Nanobody variants against RNA pyrophosphohydrolase

Target, RNA pyrophosphohydrolase from Ruthia magnifica subsp. Calyptogena magnifica: MIDSEGYRANVGIVITNDKQQVLLAKRLKQDSWQLPQGGIDFGESELDALFRELNEEIGLSFEHISILAKTPKWLRYDFPDYHIKHKQKPVCIGQKQVWFLLRLISNENNIKLNMHTQVEFDDWAWVDYWRPIEDVIDFKKPIYEDMLKALAPVLFNNQHKIPNQYLRPLKCSAIILDK

Starting nanobody: EVQLVESGGGLVQPGGSLRLSCAASGFPEFSAHFIHWVRRAPGKGEELVARIFPYNGKTYYADSVKGRFTISADISKNTAYLQMNSLRVEDTAVYYCARPGPGGGNTSPLGFLQHWGQGTLVTVSS

A model of the two together, with the target as the first chain:
Amino acid sequence: MIDSEGYRANVGIVITNDKQQVLLAKRLKQDSWQLPQGGIDFGESELDALFRELNEEIGLSFEHISILAKTPKWLRYDFPDYHIKHKQKPVCIGQKQVWFLLRLISNENNIKLNMHTQVEFDDWAWVDYWRPIEDVIDFKKPIYEDMLKALAPVLFNNQHKIPNQYLRPLKCSAIILDK
Amino acid sequence: EVQLVESGGGLVQPGGSLRLSCAASGFPEFSAHFIHWVRRAPGKGEELVARIFPYNGKTYYADSVKGRFTISADISKNTAYLQMNSLRVEDTAVYYCARPGPGGGNTSPLGFLQHWGQGTLVTVSS
């Protein structure tokens, strides 16, 4: 659903392991890595969409993870003009996202990328917490920086030093679902 | 801060019943977390007794308690319950309410359970 401001609602997923690494996934048949994410369908809550997308994209269910935190408000990003379908009504100008921080609490062998007919990803890896900002497509880098900075204190306490190259001001603080 | 407070333990004869409560506070979204009951019998390690995911009501039970124990949750009260029926001497233990947390590393099978209550003693004796 596209809201009155032209934004499509979306959940993003940051899955961590016991080494504080994050799951990064490779888009099907592309050399393009990103964090899992998906649209919030009509009638879905944020949690409904989270569990549906987690299962559809990564093959995990609620029993395989623990929810640690989420971003407290919509984080918006605009599409570059070449990405906007101007003839579509309503016009979608970007996305508004809530990002969930999860801990994997089961064996990583439960990760299955081909559980559904609409396969999104064909590979995955554990990477350093900050690595997704470098690997994602350029127009998503600012929102990745914003949300990973907001979520980092949950994993690293408030004493974690943000790498110098990510000096943009913090836009929000996480809602801690688990301290 | 996350707090889990158990209550309802006590002394009961074999075949009796007890109901344990776990009052949860200090975190939002109670329904989005597994709540576990874990017990420690004298001289034994930790045993998962039951768990519930309040969002969808999905439950799991140890084989040793199936058919006798029932876990439930009341989201409006942020409380989980363990109804224990047909109690046996071997059910004697300290019962803990626990839930997953961020955890750095694991040194035991239940190491992902980072938040624990202080426990409530259940003694089954004639």

The site combines a helical patch of the target (Leu47, Asp48, Phe51, Phe62 and Glu63) with strand residues such as Ser66, Leu68 and Arg103. The starting binder meets the patch with its CDR1 and CDR2 loops and the strands with CDR3, and also touches Leu177 and Asp178 near the target's C-terminus. All structures and binding effects here come from computation, not experiment. Each variant is built on the reference, the best design so far, and compared with it.

1. What does Pro100Ala do in CDR3? Prediction: affinity is about the same. The proline only grazes target Ser66 and Asp178, so it may have little contact to lose. The variant cannot be placed on the target with confidence, and the reference stays.

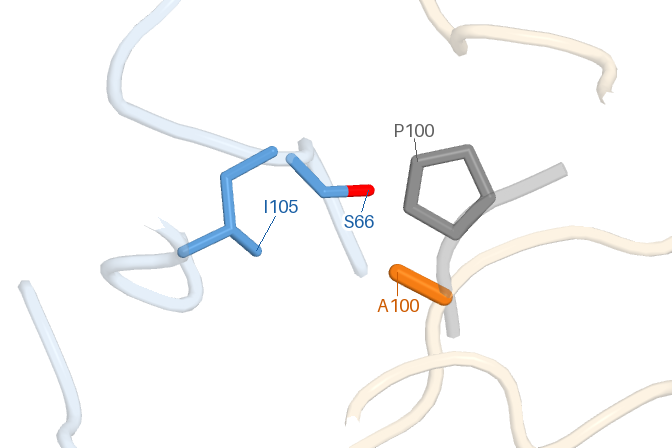
Pro100Ala beside target Ser66 and Ile105, with the old side chain gray, the new one orange and target residues blue. In every panel, a dashed line is a polar contact in that particular model; the text follows the consensus of the predictions, so the two can differ.

2. How does Ala32Arg + Tyr55Met fare? Prediction: it ranks worse. In the reference, Ala32 of CDR1 rests against target Leu47, while Tyr55 of CDR2 covers target Leu47 and Phe51 and hydrogen-bonds to Asp48. Arginine may crowd a hydrophobic spot, and methionine has neither ring nor hydroxyl. The new pose is uncertain, however, and neither edit can be blamed alone.

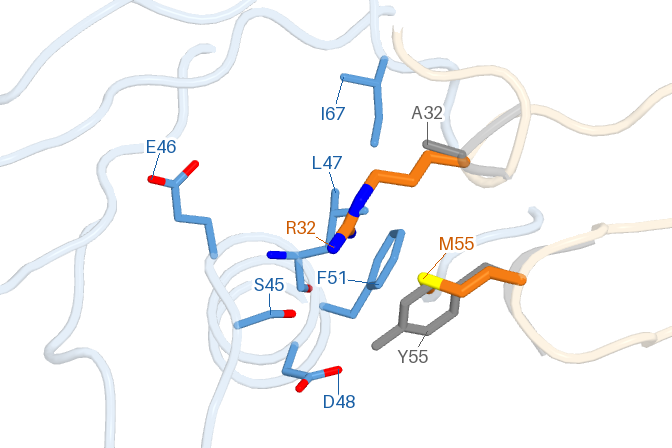
Ala32Arg + Tyr55Met laid onto the reference pose, near target Leu47, Asp48 and Phe51.

3. What follows from Phe34Asn in CDR1? Prediction: the edit is expected to hurt. Phe34 lies against target Phe62 and Glu63. No reliable pose emerges for the variant, but a small polar amide is probably a poor substitute for a broad ring beside another aromatic residue.

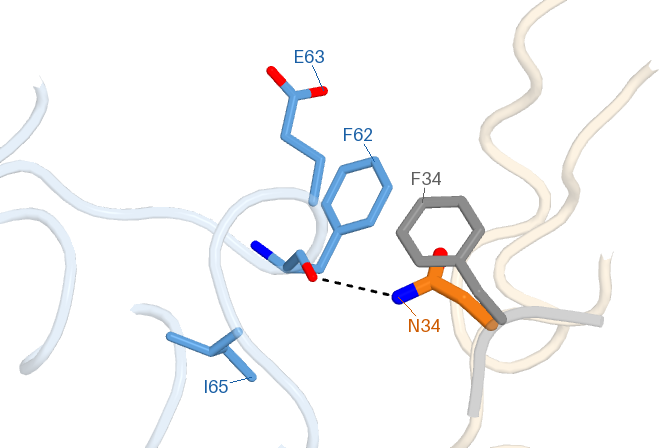
Phe34Asn with target Phe62, Glu63 and Ile65.

4. What about Phe53Asp in CDR2? Prediction: affinity is lower. Phe53 touches two target rings, Phe51 and Phe62. Where the aspartate would sit is unclear, though the edit likely gives up hydrophobic contact and brings a charge to a surface that cannot compensate for its lost water.

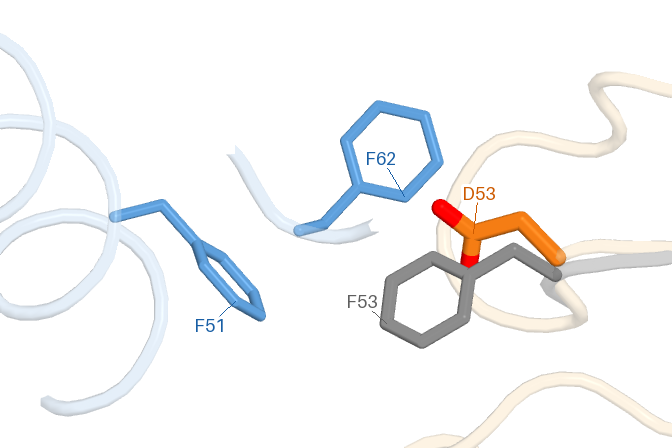
Phe53Asp laid onto the reference pose, beside target Phe51 and Phe62.

5. How does a different ring, Tyr55His, compare? Prediction: it ranks worse. Tyrosine both packs against target Leu47 and Phe51 and reaches Asp48 with a hydrogen bond. The shorter, more polar histidine may be unable to do both jobs, although there is no dependable pose to confirm this.

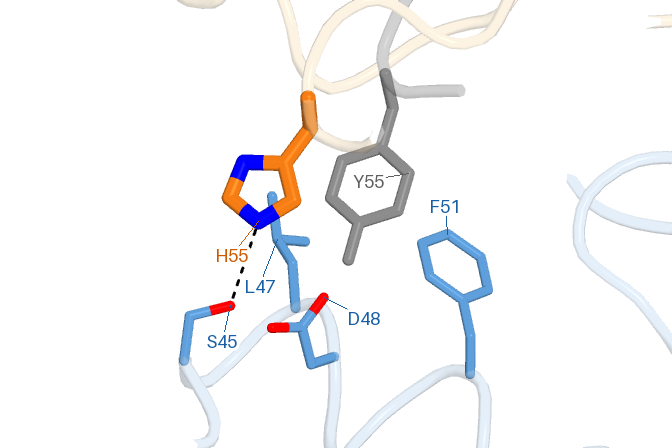
Tyr55His among target Ser45, Leu47, Asp48 and Phe51.

6. What happens with His33Asn in CDR1? Prediction: it ranks better and becomes the reference. His33 touches target Leu177 and hydrogen-bonds to its backbone. With asparagine the pose shifts, and the new residue nestles against target Ser66 and Ile67, hydrogen-bonding to Ser66 and the Ile67 backbone. A compact amide that both donates and accepts hydrogen bonds seems to suit this strand. Binder Pro28 and Glu29 leave target Leu177, and binder Arg99 loses its salt bridge to Asp178. In exchange, Glu29 pairs with target Lys70 and binder Pro102 meets target Leu155.

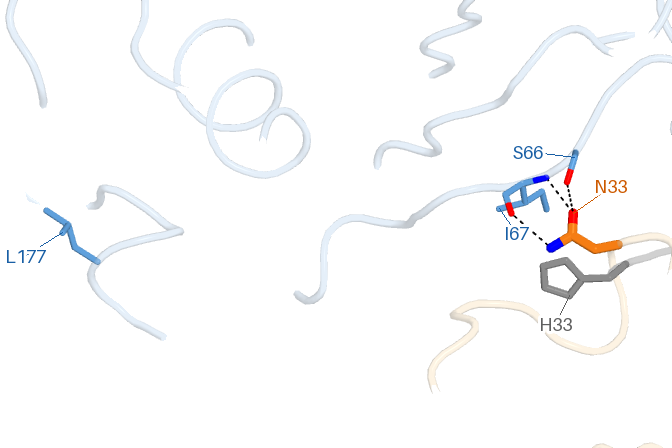
His33Asn with target Ser66, Ile67 and Leu177.

7. Where does Phe34Ser + Pro102Met rank? Prediction: far worse. In the reference, Phe34 contacts target Phe62 and Glu63, and Pro102 in CDR3 contacts target Leu155. Losing the aromatic ring is a plausible cost, as in variant 3, but replacing proline may also loosen the loop. The pose is unresolved, and the two effects cannot be separated.

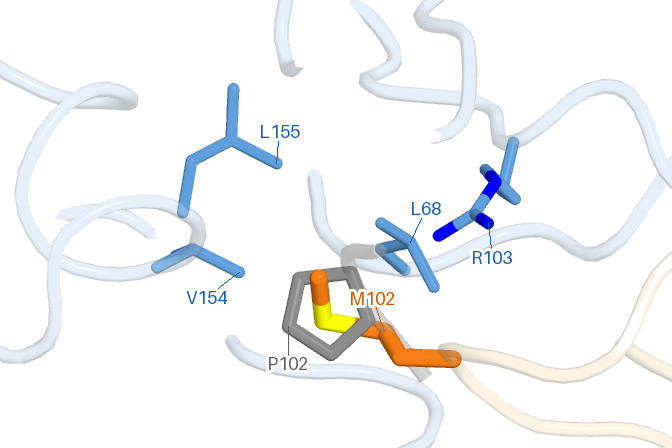
Pro102Met near target Leu68, Arg103, Val154 and Leu155.

8. What does Pro28Phe do in CDR1? Prediction: affinity is much higher, and this becomes the reference. Pro28 touches target Ala69, yet the phenylalanine finds no consistent partner, so its own contacts do not explain the gain. Elsewhere, binder Pro102 gains contact with target Leu68 and the backbone of binder Gly104 hydrogen-bonds to target Arg103, while the salt bridge from Glu29 to target Lys70 disappears. Replacing proline may let the binder settle differently.

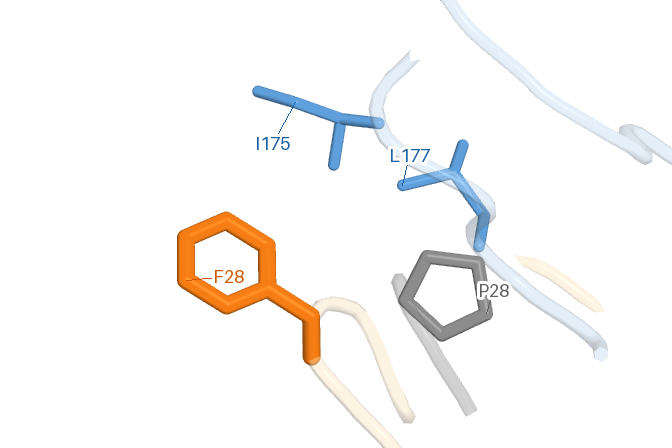
Pro28Phe with the old binder laid onto the new pose, near target Ile175 and Leu177.

9. How does Pro100Ala + Gly105Thr in CDR3 compare? Prediction: it ranks far better, and both edits carry forward. Pro100 packs against target Ser66 and Ile105, which alanine only brushes. Gly105 hardly reaches target Asp18 and Arg103, whereas threonine hydrogen-bonds to Asp18. Binder Gly101 gains a backbone bond to Arg103 as Gly104 loses one, and binder Tyr60 loses its bond to target Glu63. The threonine is a tempting explanation, but Pro100Ala was tested alone only on an earlier reference, so the credit belongs to the pair.

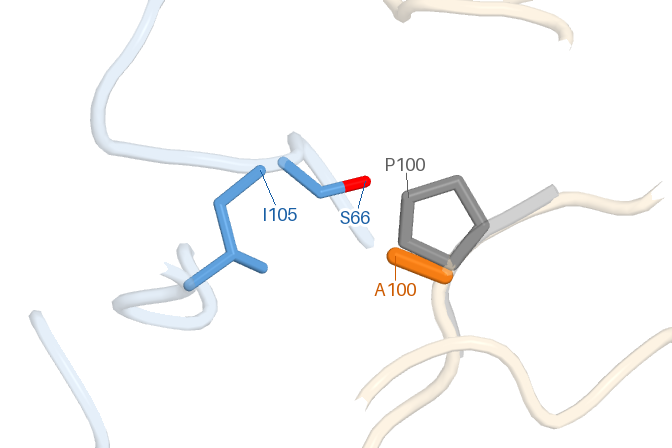
Pro100Ala beside target Ser66 and Ile105.

10. What if Thr105Ser removes a methyl group? Prediction: affinity is essentially unchanged, and the reference keeps threonine. Serine makes only glancing contact with target Asp18 and Arg103, without threonine's hydrogen bond to Asp18. That bond alone is therefore unlikely to account for variant 9.

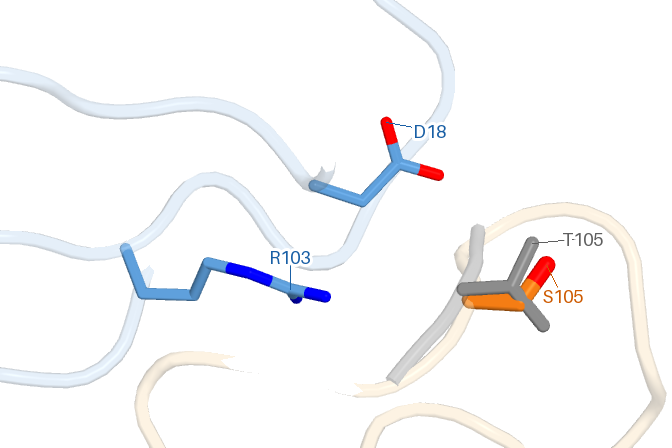
Thr105Ser with target Asp18 and Arg103.

11. What is the effect of Gly101Asp in CDR3? Prediction: it is expected to hurt greatly. The glycine backbone hydrogen-bonds to target Arg103, while aspartate holds no lasting contact. CDR1 also suffers, with Ala32 losing its packing against target Phe51 and Asn33 against target Ser66. An acid might look like a natural partner for arginine, but the loop probably needs glycine's small size or backbone freedom here.

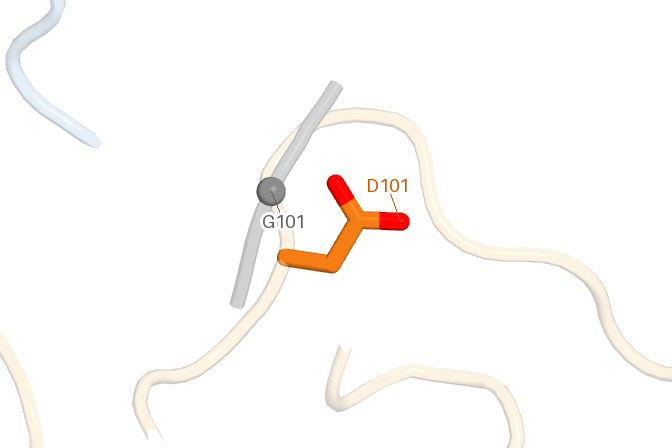
Gly101Asp with the old binder laid onto the new pose.

12. How does Phe28Ile fare? Prediction: it ranks about level with the reference, which stays. In the present reference, Phe28 lies along target Ile67, Leu68, Ala69 and Lys70, and isoleucine keeps all but Ile67. Binder Glu29 picks up Ile67 and a salt bridge to Lys70, and binder Tyr60 regains its bond to target Glu63. A branched hydrophobic side chain appears to serve as well as a ring.

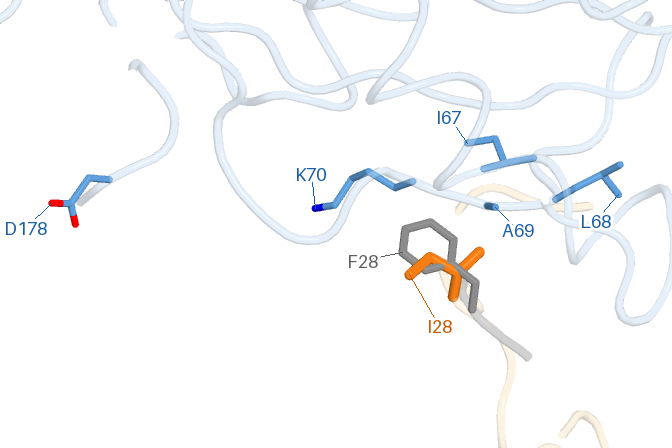
Phe28Ile along target Ile67, Leu68, Ala69 and Lys70.

13. What comes of Phe28Glu + Thr105Tyr? Prediction: affinity is far lower. Of the strand residues under Phe28, glutamate keeps only target Lys70. Tyrosine skims target Asp18 and Arg103 without threonine's hydrogen bond, and binder Asn106 stops packing against Asp18. Binder Glu29 does gain a salt bridge to Lys70. Lost hydrophobic cover at 28, excess bulk at 105, or both could explain the drop.

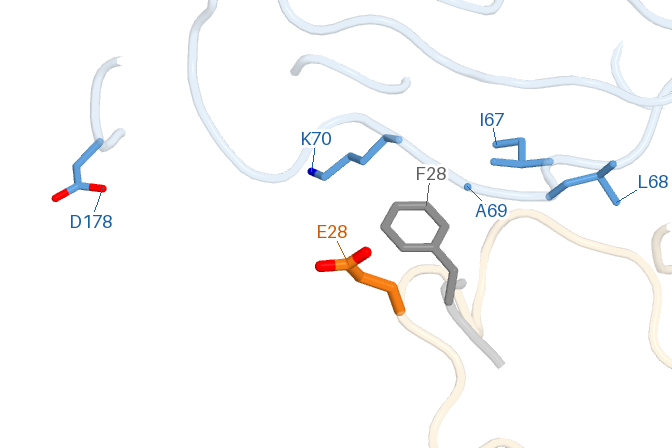
Phe28Glu along target Ile67, Leu68, Ala69 and Lys70.

14. What if Phe28Tyr adds a hydroxyl? Prediction: it ranks about the same, so phenylalanine remains. Tyrosine keeps target Ile67, Ala69 and Lys70 and trades Leu68 for target Phe100, while binder Tyr60 again bonds to target Glu63. The ring seems to do similar work with or without its hydroxyl.

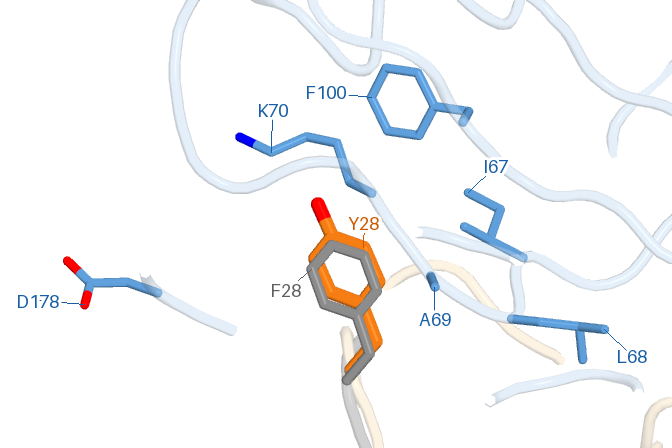
Phe28Tyr with target Ile67 to Lys70 and Phe100.

15. How does Tyr55Phe + Asn106Leu compare? Prediction: the pair is expected to hurt. Phenylalanine still covers target Leu47 and Phe51 but lacks tyrosine's hydrogen bonds to Ser45 and Asp48. In CDR3, leucine retains the backbone bond to target Asp18, loses asparagine's bonds to target Arg103 and the Leu104 backbone, and packs against target Ile105 and Ser106 instead of Asp18. The new packing apparently fails to repay the lost polar contacts, though each edit's share is unknown.

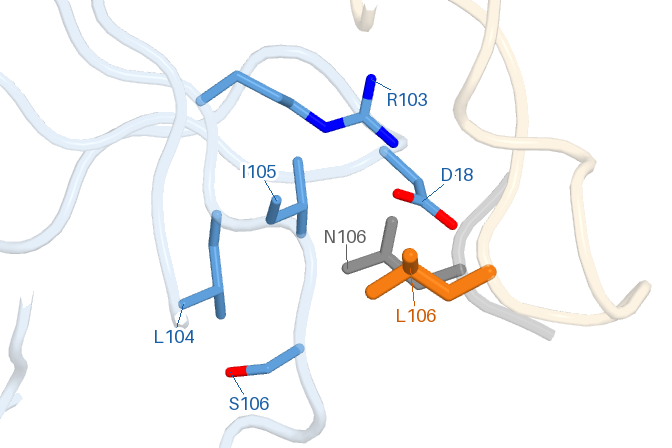
Asn106Leu among target Asp18 and Arg103 to Ser106.

16. What does Pro102Tyr do? Prediction: affinity is much the same, and proline stays. Proline rests on target Leu68 and hydrogen-bonds through its backbone to target Arg103. Tyrosine preserves that bond, adds another from its backbone to target Gln20, and packs against Gln20 and Leu155 instead. Binder Tyr60 also regains its bond to target Glu63. The position seems to tolerate a larger side chain when the backbone contact survives.

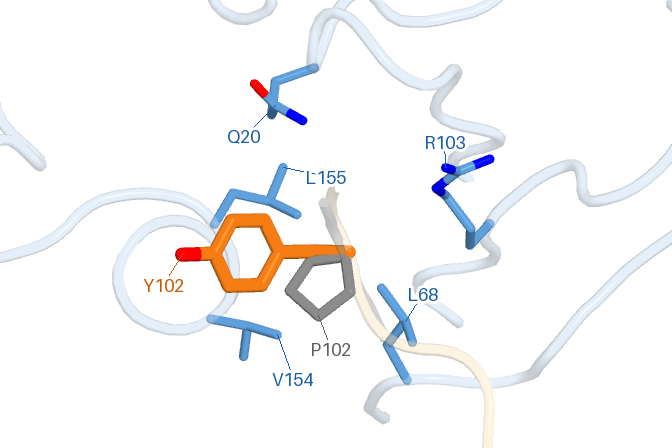
Pro102Tyr near target Gln20, Leu68, Arg103 and Leu155.

The best design overall is variant 9, which carries Pro28Phe + His33Asn + Pro100Ala + Gly105Thr. It has a confidently modelled interface and is predicted to bind far better than the start.

Its sequence: EVQLVESGGGLVQPGGSLRLSCAASGFFEFSANFIHWVRRAPGKGEELVARIFPYNGKTYYADSVKGRFTISADISKNTAYLQMNSLRVEDTAVYYCARAGPGGTNTSPLGFLQHWGQGTLVTVSS

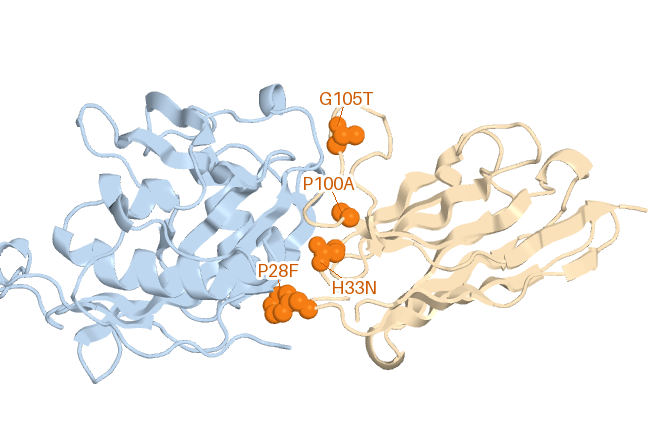
The final complex, with the target pale blue, the binder pale orange and side chains that differ from the start as orange spheres.

Against this target, the predictions favor aromatic binder residues over the helical patch: Phe34 and Phe53 around target Phe62 and Phe51, and Tyr55 combining packing with hydrogen bonds to target Ser45 and Asp48. Along the target strand from Ser66 to Lys70, they favor the small amide of Asn33 and a hydrophobic side chain at binder position 28, where phenylalanine, isoleucine and tyrosine rank alike.

In CDR3, they favor a backbone that hydrogen-bonds to target Arg103 through Gly101, Pro102 and Gly103, with tyrosine also tolerated at 102. Around it, the preferred binder has Ala100, threonine or serine at 105, and Asn106 bonding to target Asp18, Arg103 and Leu104. The clearest edits to avoid are smaller, more polar replacements at 34, 53 and 55, and aspartate at 101. A charge at 28 or 32, bulk at 105, and removal of the polar groups at 55 and 106 also look unfavorable, though that evidence comes from paired edits.